Fitting a nanobody to the helical face of a bacterial sulfurtransferase

A tryptophan sits on a helix of this bacterial sulfurtransferase, its broad ring within reach of a binding partner. Together with a leucine, a proline and a second tryptophan, it forms a nonpolar patch bordered by charged residues, most of them acidic. The binder considered here is a nanobody, a single antibody domain with three binding loops called CDR1, CDR2 and CDR3. All structures and effects on binding described below are computed by a prediction model, and none is measured in a laboratory.

Target sequence: MNTELPERDGDGYLTDMNAWTPEVARAMAEDDEYELTDEKWQQILKAREYYDEFNVVPPIRKFSKYLGADQKAMFKLWLTGPMKPITKYGGLPKPTGCV

Starting nanobody: QVQLVESGGGLVQPGGSLRLSCAASGFPSYIFRYLTMGWFRQAPGQGLEAVAAIYVGDGTTYYADSVKGRFTISRDNSKNTLYLQMNSLRAEDTAVYYCAARVGKNGLNPGTYQYWGQGTLVTVSS

Computed backbone of the complex, before any changes:
């Protein structure tokens, strides 16, 4: 039984999406010294739900509508473009556009 | 501290029925609706086989072809309990049955499941 953090690429993303668990995500964030608050968790889980339904990572504009959230508030919450930390700690593919 | 605890296994004659239960605990409340929960089985000397799964968020169900029409997966939202009703049992259904859960909707690939119970034995024998 392996309890080590799964392999991450040079940008910090999991190389195998199927290795993701909430515990892995928490460990990744702790290693990066990044705080995952309950609100951030809810957005991560919604992004995984979106990906499961549509098989793509949404751009921030579509994702904010999916959440019913204000984009400006999301930038304040994540302190960066939200889609990079959401996808990284959500075990999802890197976003290819605006984050 | 997530726990999945199976029950309801036993000895039954071919053609009979059993109902398996899986009690889930230890999930944060905000995660539960994003879970897929499922049943997998392993017969002696065989690999792990998917049986059925259900996505908590919208109730979508998945079944292996070998059990369609005979087994029904369901859950009780009020009790966080997963069920597998097994009818028309055959000797080939003899296995240890595992309850499992994953975060996300995709249903029958055991390699994607993150939480596993200890298993309950079902023996179908005359």
């Amino acid at each position: 039984m392996n309890t080590e953090l799964p392999e991450r690429d040079g940008d910090g993303y999991l190389t195998d999406m199927n290795a993701w668990t909430p515990e892995v995500a928490r460990a990744m964030a702790e290693d990066d010294e990044y705080e995952l608050t309950d609100e951030k968790w809810q957005q991560i889980l919604k992004a995984r739900e979106y990906y499961d339904e549509f098989n793509v990572v949404p751009p921030i504009r579509k994702f904010s509508k999916y959440l019913g959230a204000d984009q400006k508030a999301m930038f304040k919450l994540w302190l960066t473009g939200p889609m990079k930390p959401i996808t990284k700690y959500g075990g999802l593919p890197k976003p290819t556009g605006c984050v | 501290q997530v726990q999945l605890v199976e029950s309801g296994g036993g000895l039954v004659q071919p053609g009979g029925s059993l109902r398996l239960s899986c009690a889930a605990s230890g999930f944060p409340s905000y995660i539960f609706r994003y879970l897929t929960m499922g049943w997998f089985r392993q017969a002696p000397g065989q690999g792990l086989e998917a049986v059925a799964a259900i996505y908590v968020g919208d109730g979508t169900t998945y079944y292996a072809d070998s059990v369609k029409g005979r087994f029904t997966i369901s859950r009780d939202n009020s009790k966080n309990t997963l069920y597998l009703q097994m009818n028309s049992l055959r000797a080939e259904d003899t296995a240890v049955y595992y309850c499992a859960a994953r975060v996300g909707k995709n249903g029958l690939n055991p390699g994607t499941y993150q939480y596993w119970g200890q298993g309950t034995l079902v023996t179908v024998s005359s």

Residues are numbered sequentially along each chain, without an antibody numbering scheme. In the starting model, the nanobody's Tyr30, Ile31 and Tyr34 in CDR1 and Val103 in CDR3 cover the nonpolar patch, while CDR3 also makes hydrogen bonds around it. Each design is made from the running best, initially this starting nanobody, and is compared with it.

The first design changes Tyr34 to Leu and Tyr115 to Phe. Tyr34 rests against the target's Leu45 and Lys46, and Tyr115, in CDR3, lies against its Glu23 and hydrogen-bonds to it. The pair is predicted to impair binding and is dropped. The model cannot place the variant reliably. One change removes an aromatic ring and the other a hydrogen-bonding hydroxyl, so either could be responsible.

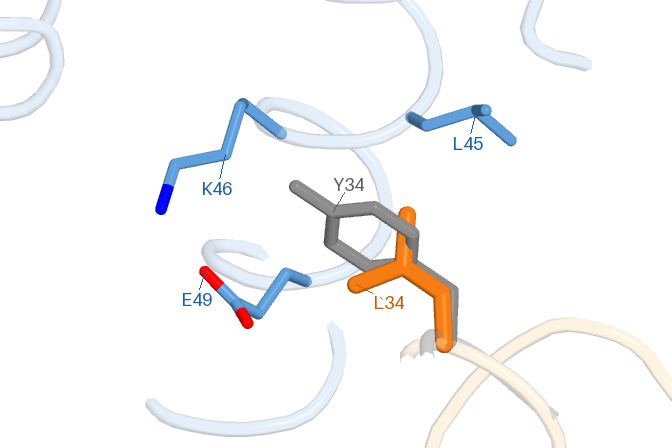
Tyr34 to Leu is overlaid on the earlier pose, with the old side chain gray, the new one orange, and target Leu45, Lys46 and Glu49 blue. The close-ups each come from a single predicted structure, whose polar contacts are dashed; the discussion ignores those that don't recur across predictions.

The next change is Val103 to Gln. The valine nestles against the target's Trp20 and Pro22 and has a backbone hydrogen bond with its Arg48. This design is a poorer predicted binder, and its position on the target is uncertain. A longer, polar side chain probably suits these nonpolar rings less well than compact valine does.

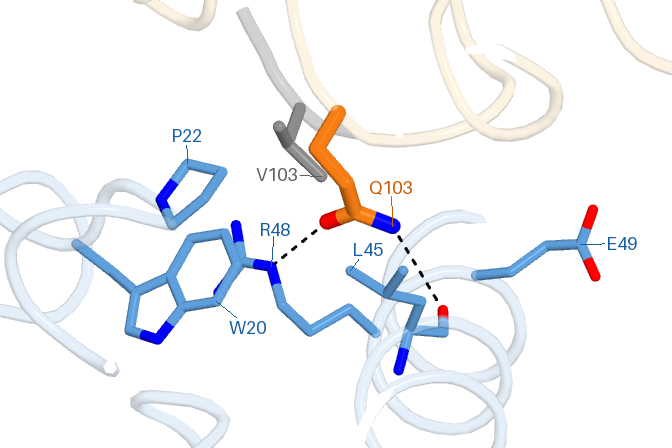
Val103 to Gln is shown among target Trp20, Pro22, Leu45 and Arg48.

Lys105 to Asn alters a CDR3 residue joined to the target's Asp52 by a backbone hydrogen bond. The calculation disfavors it and gives no dependable arrangement of the complex. Asparagine could in principle keep a backbone bond, so the cost may lie in losing a positive charge beside acidic residues.

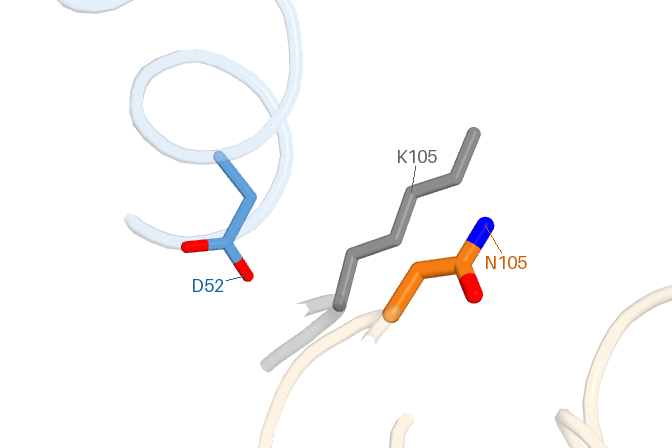
Lys105 to Asn is shown beside target Asp52.

In CDR2, Tyr55 to Pro replaces a ring that only grazes the target's Glu49. The change is predicted to be deleterious. No new contacts can be assigned, but proline restricts the backbone and lacks an amide hydrogen, so it may disturb the loop as well as remove the ring.

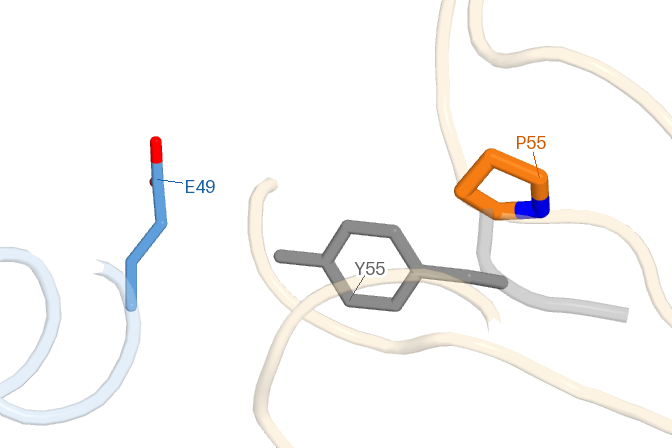
Tyr55 to Pro is shown beside target Glu49.

Thr112 to Asn exchanges small polar residues in CDR3, where the threonine brushes the target's Asn18. The predicted effect is neutral, and the starting nanobody remains the running best. The variant's placement is uncertain, though a mild substitution at so marginal a contact plausibly has little to gain or lose.

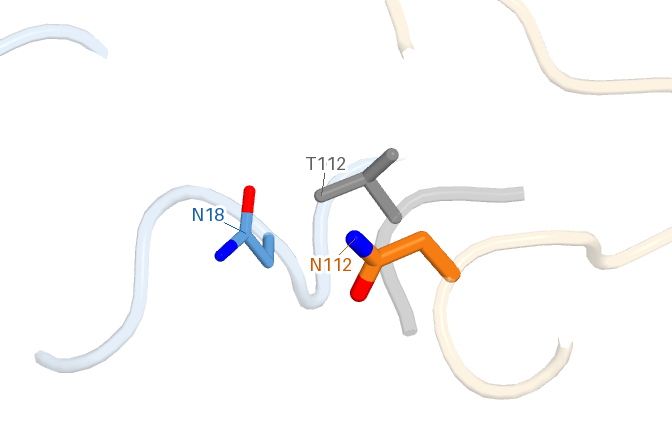
Thr112 to Asn appears next to target Asn18.

Two CDR1 changes come together in Tyr30 to Phe and Tyr34 to Phe. The first tyrosine lies on the target's Trp41, and the second on its Leu45 and Lys46. This design is a better predicted binder and becomes the running best. Both rings keep their partners, while Phe30 also reaches target Leu45 and Phe34 reaches target Gln42. Without their hydroxyls, the rings may settle more comfortably on a largely nonpolar surface, although neither change can be credited alone.

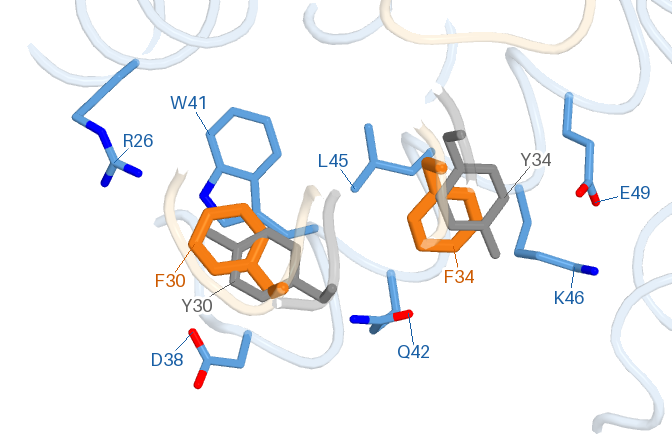
Tyr30 to Phe and Tyr34 to Phe are shown with target Trp41, Gln42, Leg45 and Lys46.

With both phenylalanines carried forward, Tyr115 to Trp enlarges the residue that hydrogen-bonds to the target's Glu23. The design ranks lower and has no well-defined binding geometry. Tryptophan can donate a hydrogen bond, but from a different position on a bulkier ring, which probably matches the glutamate less well.

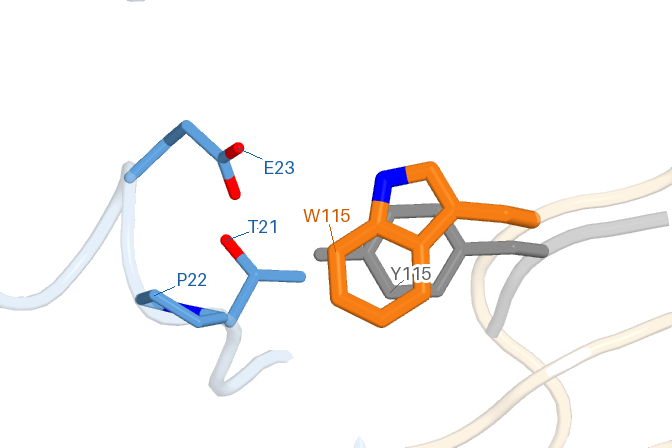
Tyr115 to Trp is shown with target Thr21, Pro22 and Glu23.

Gly104 to Met adds a side chain in CDR3, where glycine makes only faint contact with the target's Asp52. Binding is predicted to suffer. The model leaves the new contacts unresolved, but methionine may crowd the facing helix, or the loop may need the backbone freedom of glycine.

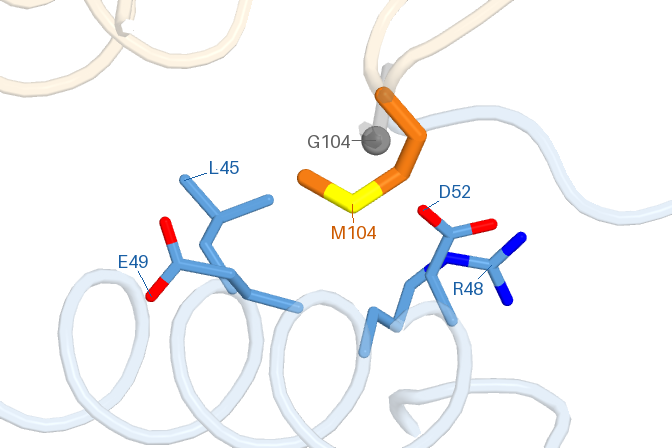
Gly104 to Met is shown facing target Leu45, Arg48, Glu49 and Asp52.

Tyr115 to His puts a smaller ring in place of the tyrosine bonded to the target's Glu23. The result is a far poorer predicted binder, which the model cannot position with confidence. Histidine can also donate a hydrogen bond, but it probably falls short of the point reached by the tyrosine hydroxyl.

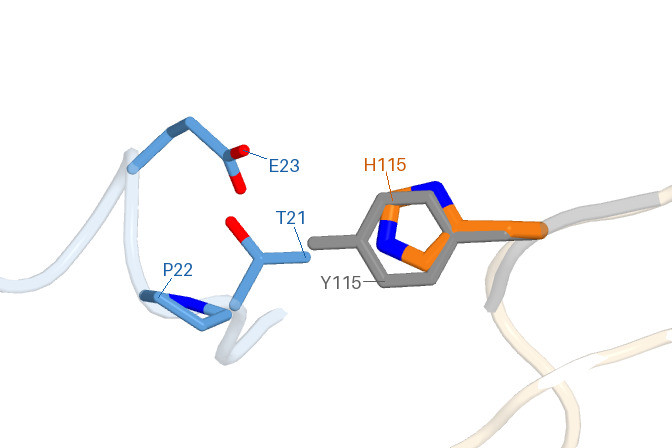
Tyr115 to His is overlaid on the earlier pose near target Thr21, Pro22 and Glu23.

Another design combines Phe34 to Tyr with Tyr55 to Ser. In the running best, Phe34 contacts the target's Gln42, Leu45 and Lys46, and Tyr55 now hydrogen-bonds to its Glu49. The combination is disfavored by the calculation, and no trustworthy pose emerges. Serine may be too short to reach the glutamate, and the restored hydroxyl at position 34 may be unwelcome, but the two effects cannot be separated.

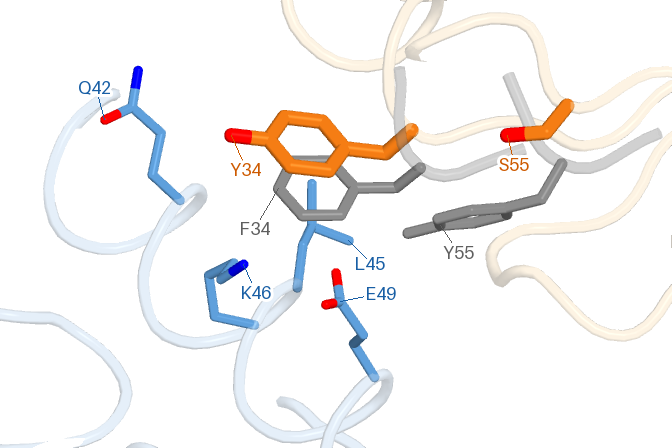
Phe34 to Tyr and Tyr55 to Ser appear with target Gln42, Leu45, Lys46 and Glu49.

Tyr115 to Asn offers the target's Glu23 a short amide in place of its tyrosine partner. This is predicted to impair binding severely, and the variant's contacts remain undetermined. As with histidine, the likely lesson is that a donor helps only if its side chain carries it to the acceptor.

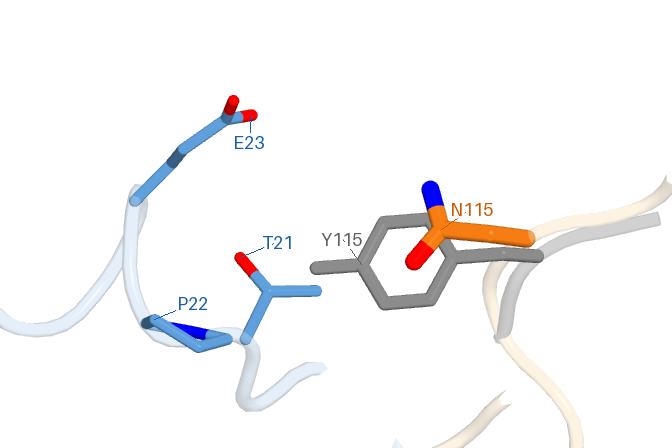
Tyr115 to Asn is shown with target Thr21, Pro22 and Glu23.

Thr112 to Arg introduces a long, positively charged side chain where the threonine now has no persistent contact with the target. The change is predicted to improve binding and joins the two phenylalanines in the running best. Arg112 makes only light contact with the target's Asn18 and Asp52. Since uncharged asparagine is predicted to be neutral here, the gain plausibly comes from extending a positive charge toward the aspartate.

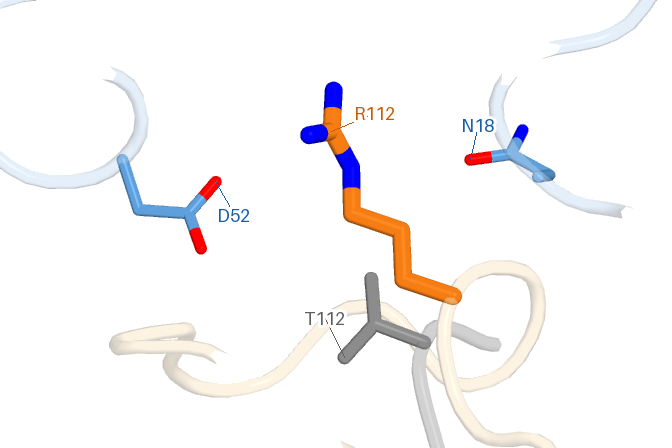
Thr112 to Arg is shown with target Asn18 and Asp52.

Lys105 to Asn recurs in this new background, where the lysine has a salt bridge to the target's Glu53 as well as the backbone bond with its Asp52. This time the design ranks far lower, again without a reliable pose. Loss of the salt bridge could explain the larger penalty, illustrating how the cost of a change can depend on the rest of the interface.

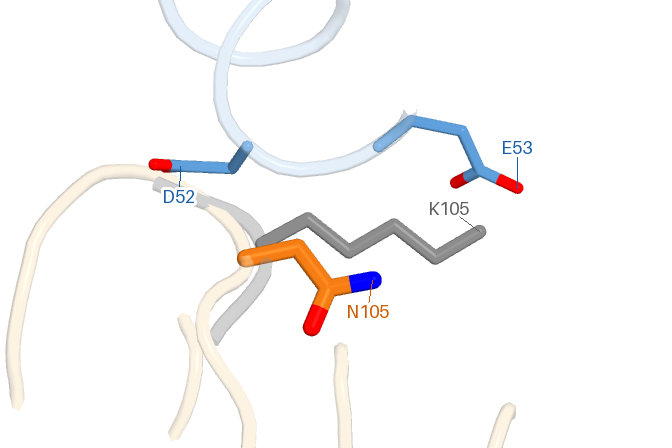
Lys105 to Asn is overlaid on the earlier pose beside target Asp52 and Glu53.

Tyr55 to Asp is paired with Gly111 to Tyr. Tyr55 leans on the target's Glu49 and hydrogen-bonds to it, while Gly111, in CDR3, just meets its Asn18. Together the changes are predicted to be strongly deleterious. Neither new residue holds a contact with the target, and two interactions disappear elsewhere: the backbone bond from Val103 to target Arg48, and the salt bridge from Lys105 to target Glu53. Aspartate may be repelled by Glu49, a bulky residue at position 111 may displace CDR3, or both.

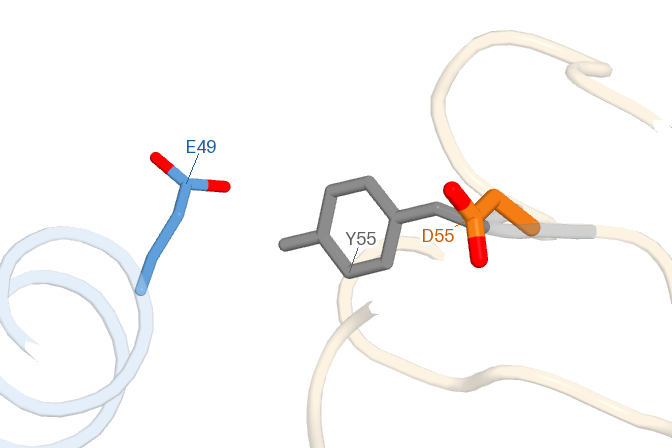
Tyr55 to Asp is shown beside target Glu49.

Phe32 to Leu alters a CDR1 residue that has no lasting contact with the target. The calculation favors this design, which becomes the running best. Leu32 does not steadily engage the target either, so the contacts do not explain the gain. An effect on the shape of the loop is one possibility.

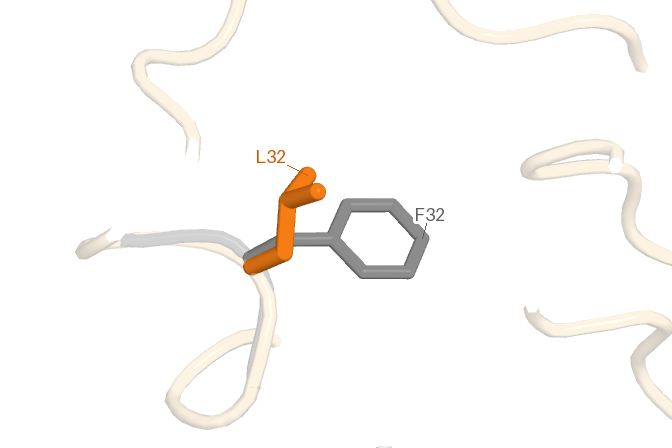
Phe32 to Leu is shown with no target residue near enough to draw.

Tyr115 to Arg places a positive charge where the tyrosine hydrogen-bonds to the target's Glu23. The design is a poorer predicted binder, even though Arg115 forms a salt bridge with that glutamate. Pairing charges requires shedding water and ordering a flexible side chain, costs that may leave the more rigid tyrosine ahead.

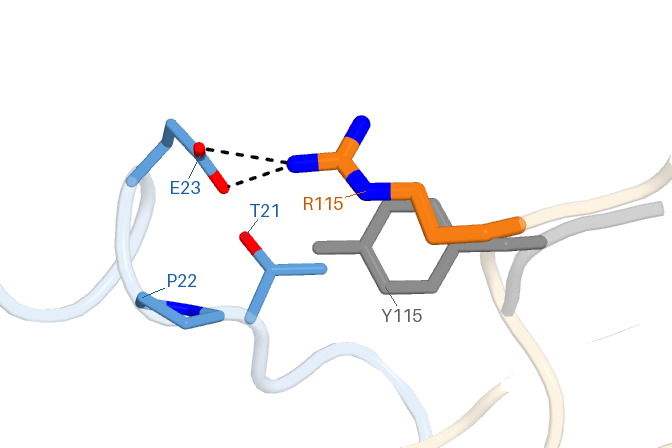
Tyr115 to Arg is shown with target Thr21, Pro22 and Glu23.

Gln114 to Ala trims a CDR3 side chain that rests on the target's Thr21. The design ranks about level with the running best and is not adopted. Alanine keeps only a glancing contact with the threonine, suggesting that the glutamine's packing contributes little.

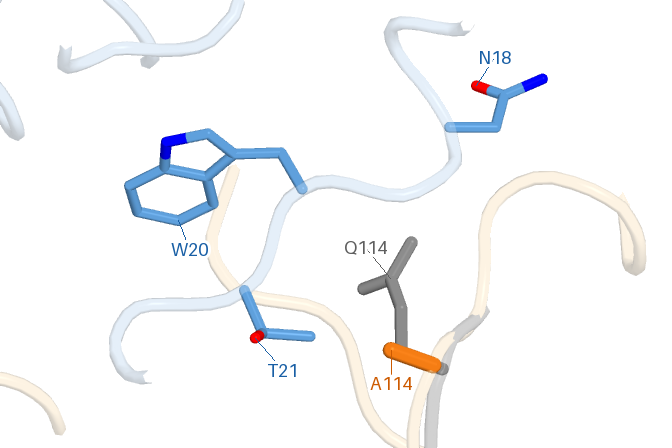
Gln114 to Ala appears with target Asn18, Trp20 and Thr21.

Arg102 to Trp and Gln114 to His are made together in CDR3. Arg102 forms a salt bridge with the target's Asp52 but lies close to its like-charged Arg48, while Gln114 contacts its Thr21. The pair is predicted to be neutral and is not kept. Trp102 skims Arg48 and Asp52, and His114 retains Thr21 while hydrogen-bonding to the backbone of target Asn18. Elsewhere, the nanobody's Arg33 gains a salt bridge to target Glu49, its Phe34 meets the same glutamate, and its Lys105 settles against Asp52. These gains and the relief of repulsion may simply offset the lost salt bridge.

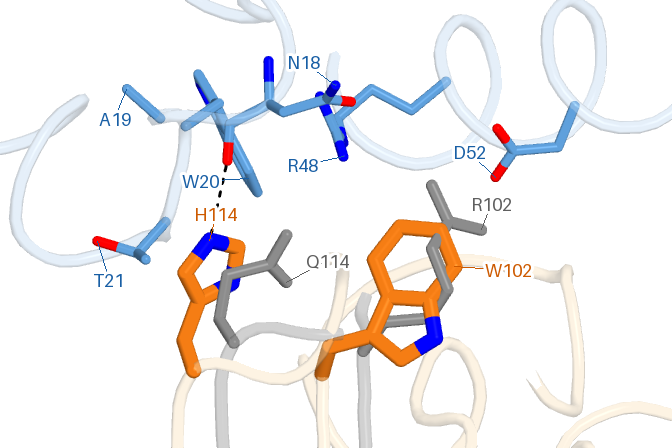
Arg102 to Trp and Gln114 to His are shown with target Asn18, Thr21, Arg48 and Asp52.

Phe34 to Leu removes the ring lying against the target's Leu45 and Lys46. The calculation strongly disfavors the change and finds no convincing placement for the variant. Leucine is also nonpolar, so this position appears to need the breadth and flatness of an aromatic ring.

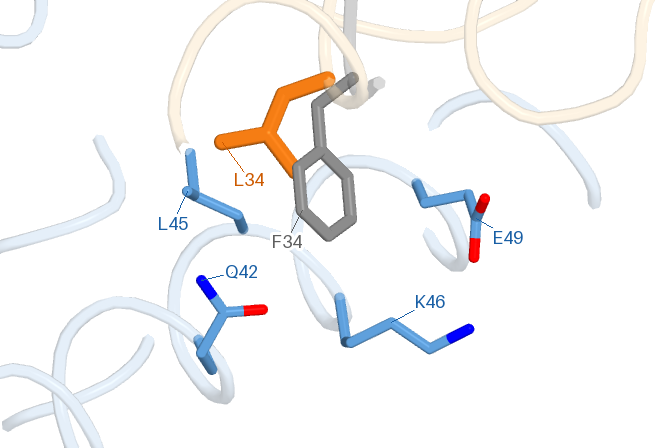
Phe34 to Leu is overlaid on the earlier pose with target Gln42, Leu45, Lys46 and Glu49.

The best design overall carries Tyr30 to Phe, Phe32 to Leu, Tyr34 to Phe and Thr112 to Arg. It is a far better predicted binder than the starting nanobody, although its interface is modelled with only moderate confidence. In this model, Arg112 forms a salt bridge with the target's Asp52, and Arg33 hydrogen-bonds to its Gln42.

Final nanobody: QVQLVESGGGLVQPGGSLRLSCAASGFPSFILRFLTMGWFRQAPGQGLEAVAAIYVGDGTTYYADSVKGRFTISRDNSKNTLYLQMNSLRAEDTAVYYCAARVGKNGLNPGRYQYWGQGTLVTVSS

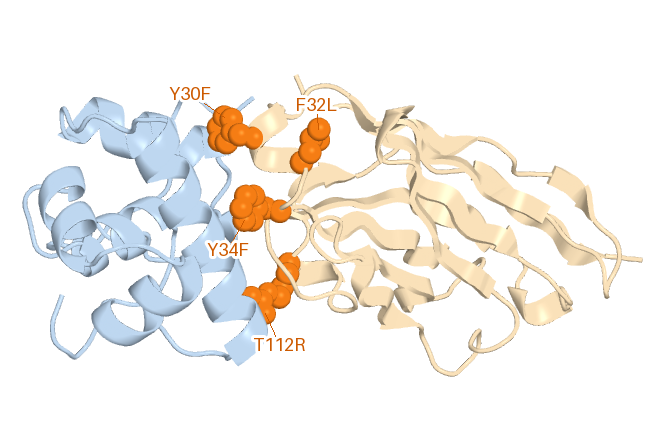
The final complex shows the target in pale blue and the nanobody in pale orange, with side chains that differ from the start as orange spheres.

The predictions favor a binder that covers the target's Trp20, Pro22, Trp41 and Leu45 with nonpolar side chains. Here these are phenylalanines at positions 30 and 34, preferred as a pair over tyrosines, along with Ile31 and a compact valine at 103. Leucine is favored over phenylalanine at 32, apparently for an indirect reason.

Around that center, the predictions favor well-placed donors and positive charges facing the target's acids: tyrosine at 55 for Glu49, tyrosine at 115 for Glu23, lysine at 105 for Glu53, and arginine at 112 for Asp52. Binder position 114 appears tolerant, as does 102 in the one combination tried. The calculations argue against losing the ring at 34, putting glutamine at 103, adding bulk at Gly104 or removing the charge at 105. Every design that replaces Tyr55 or Tyr115 ranks lower, and at 115 the heaviest predicted penalties fall on shorter polar side chains.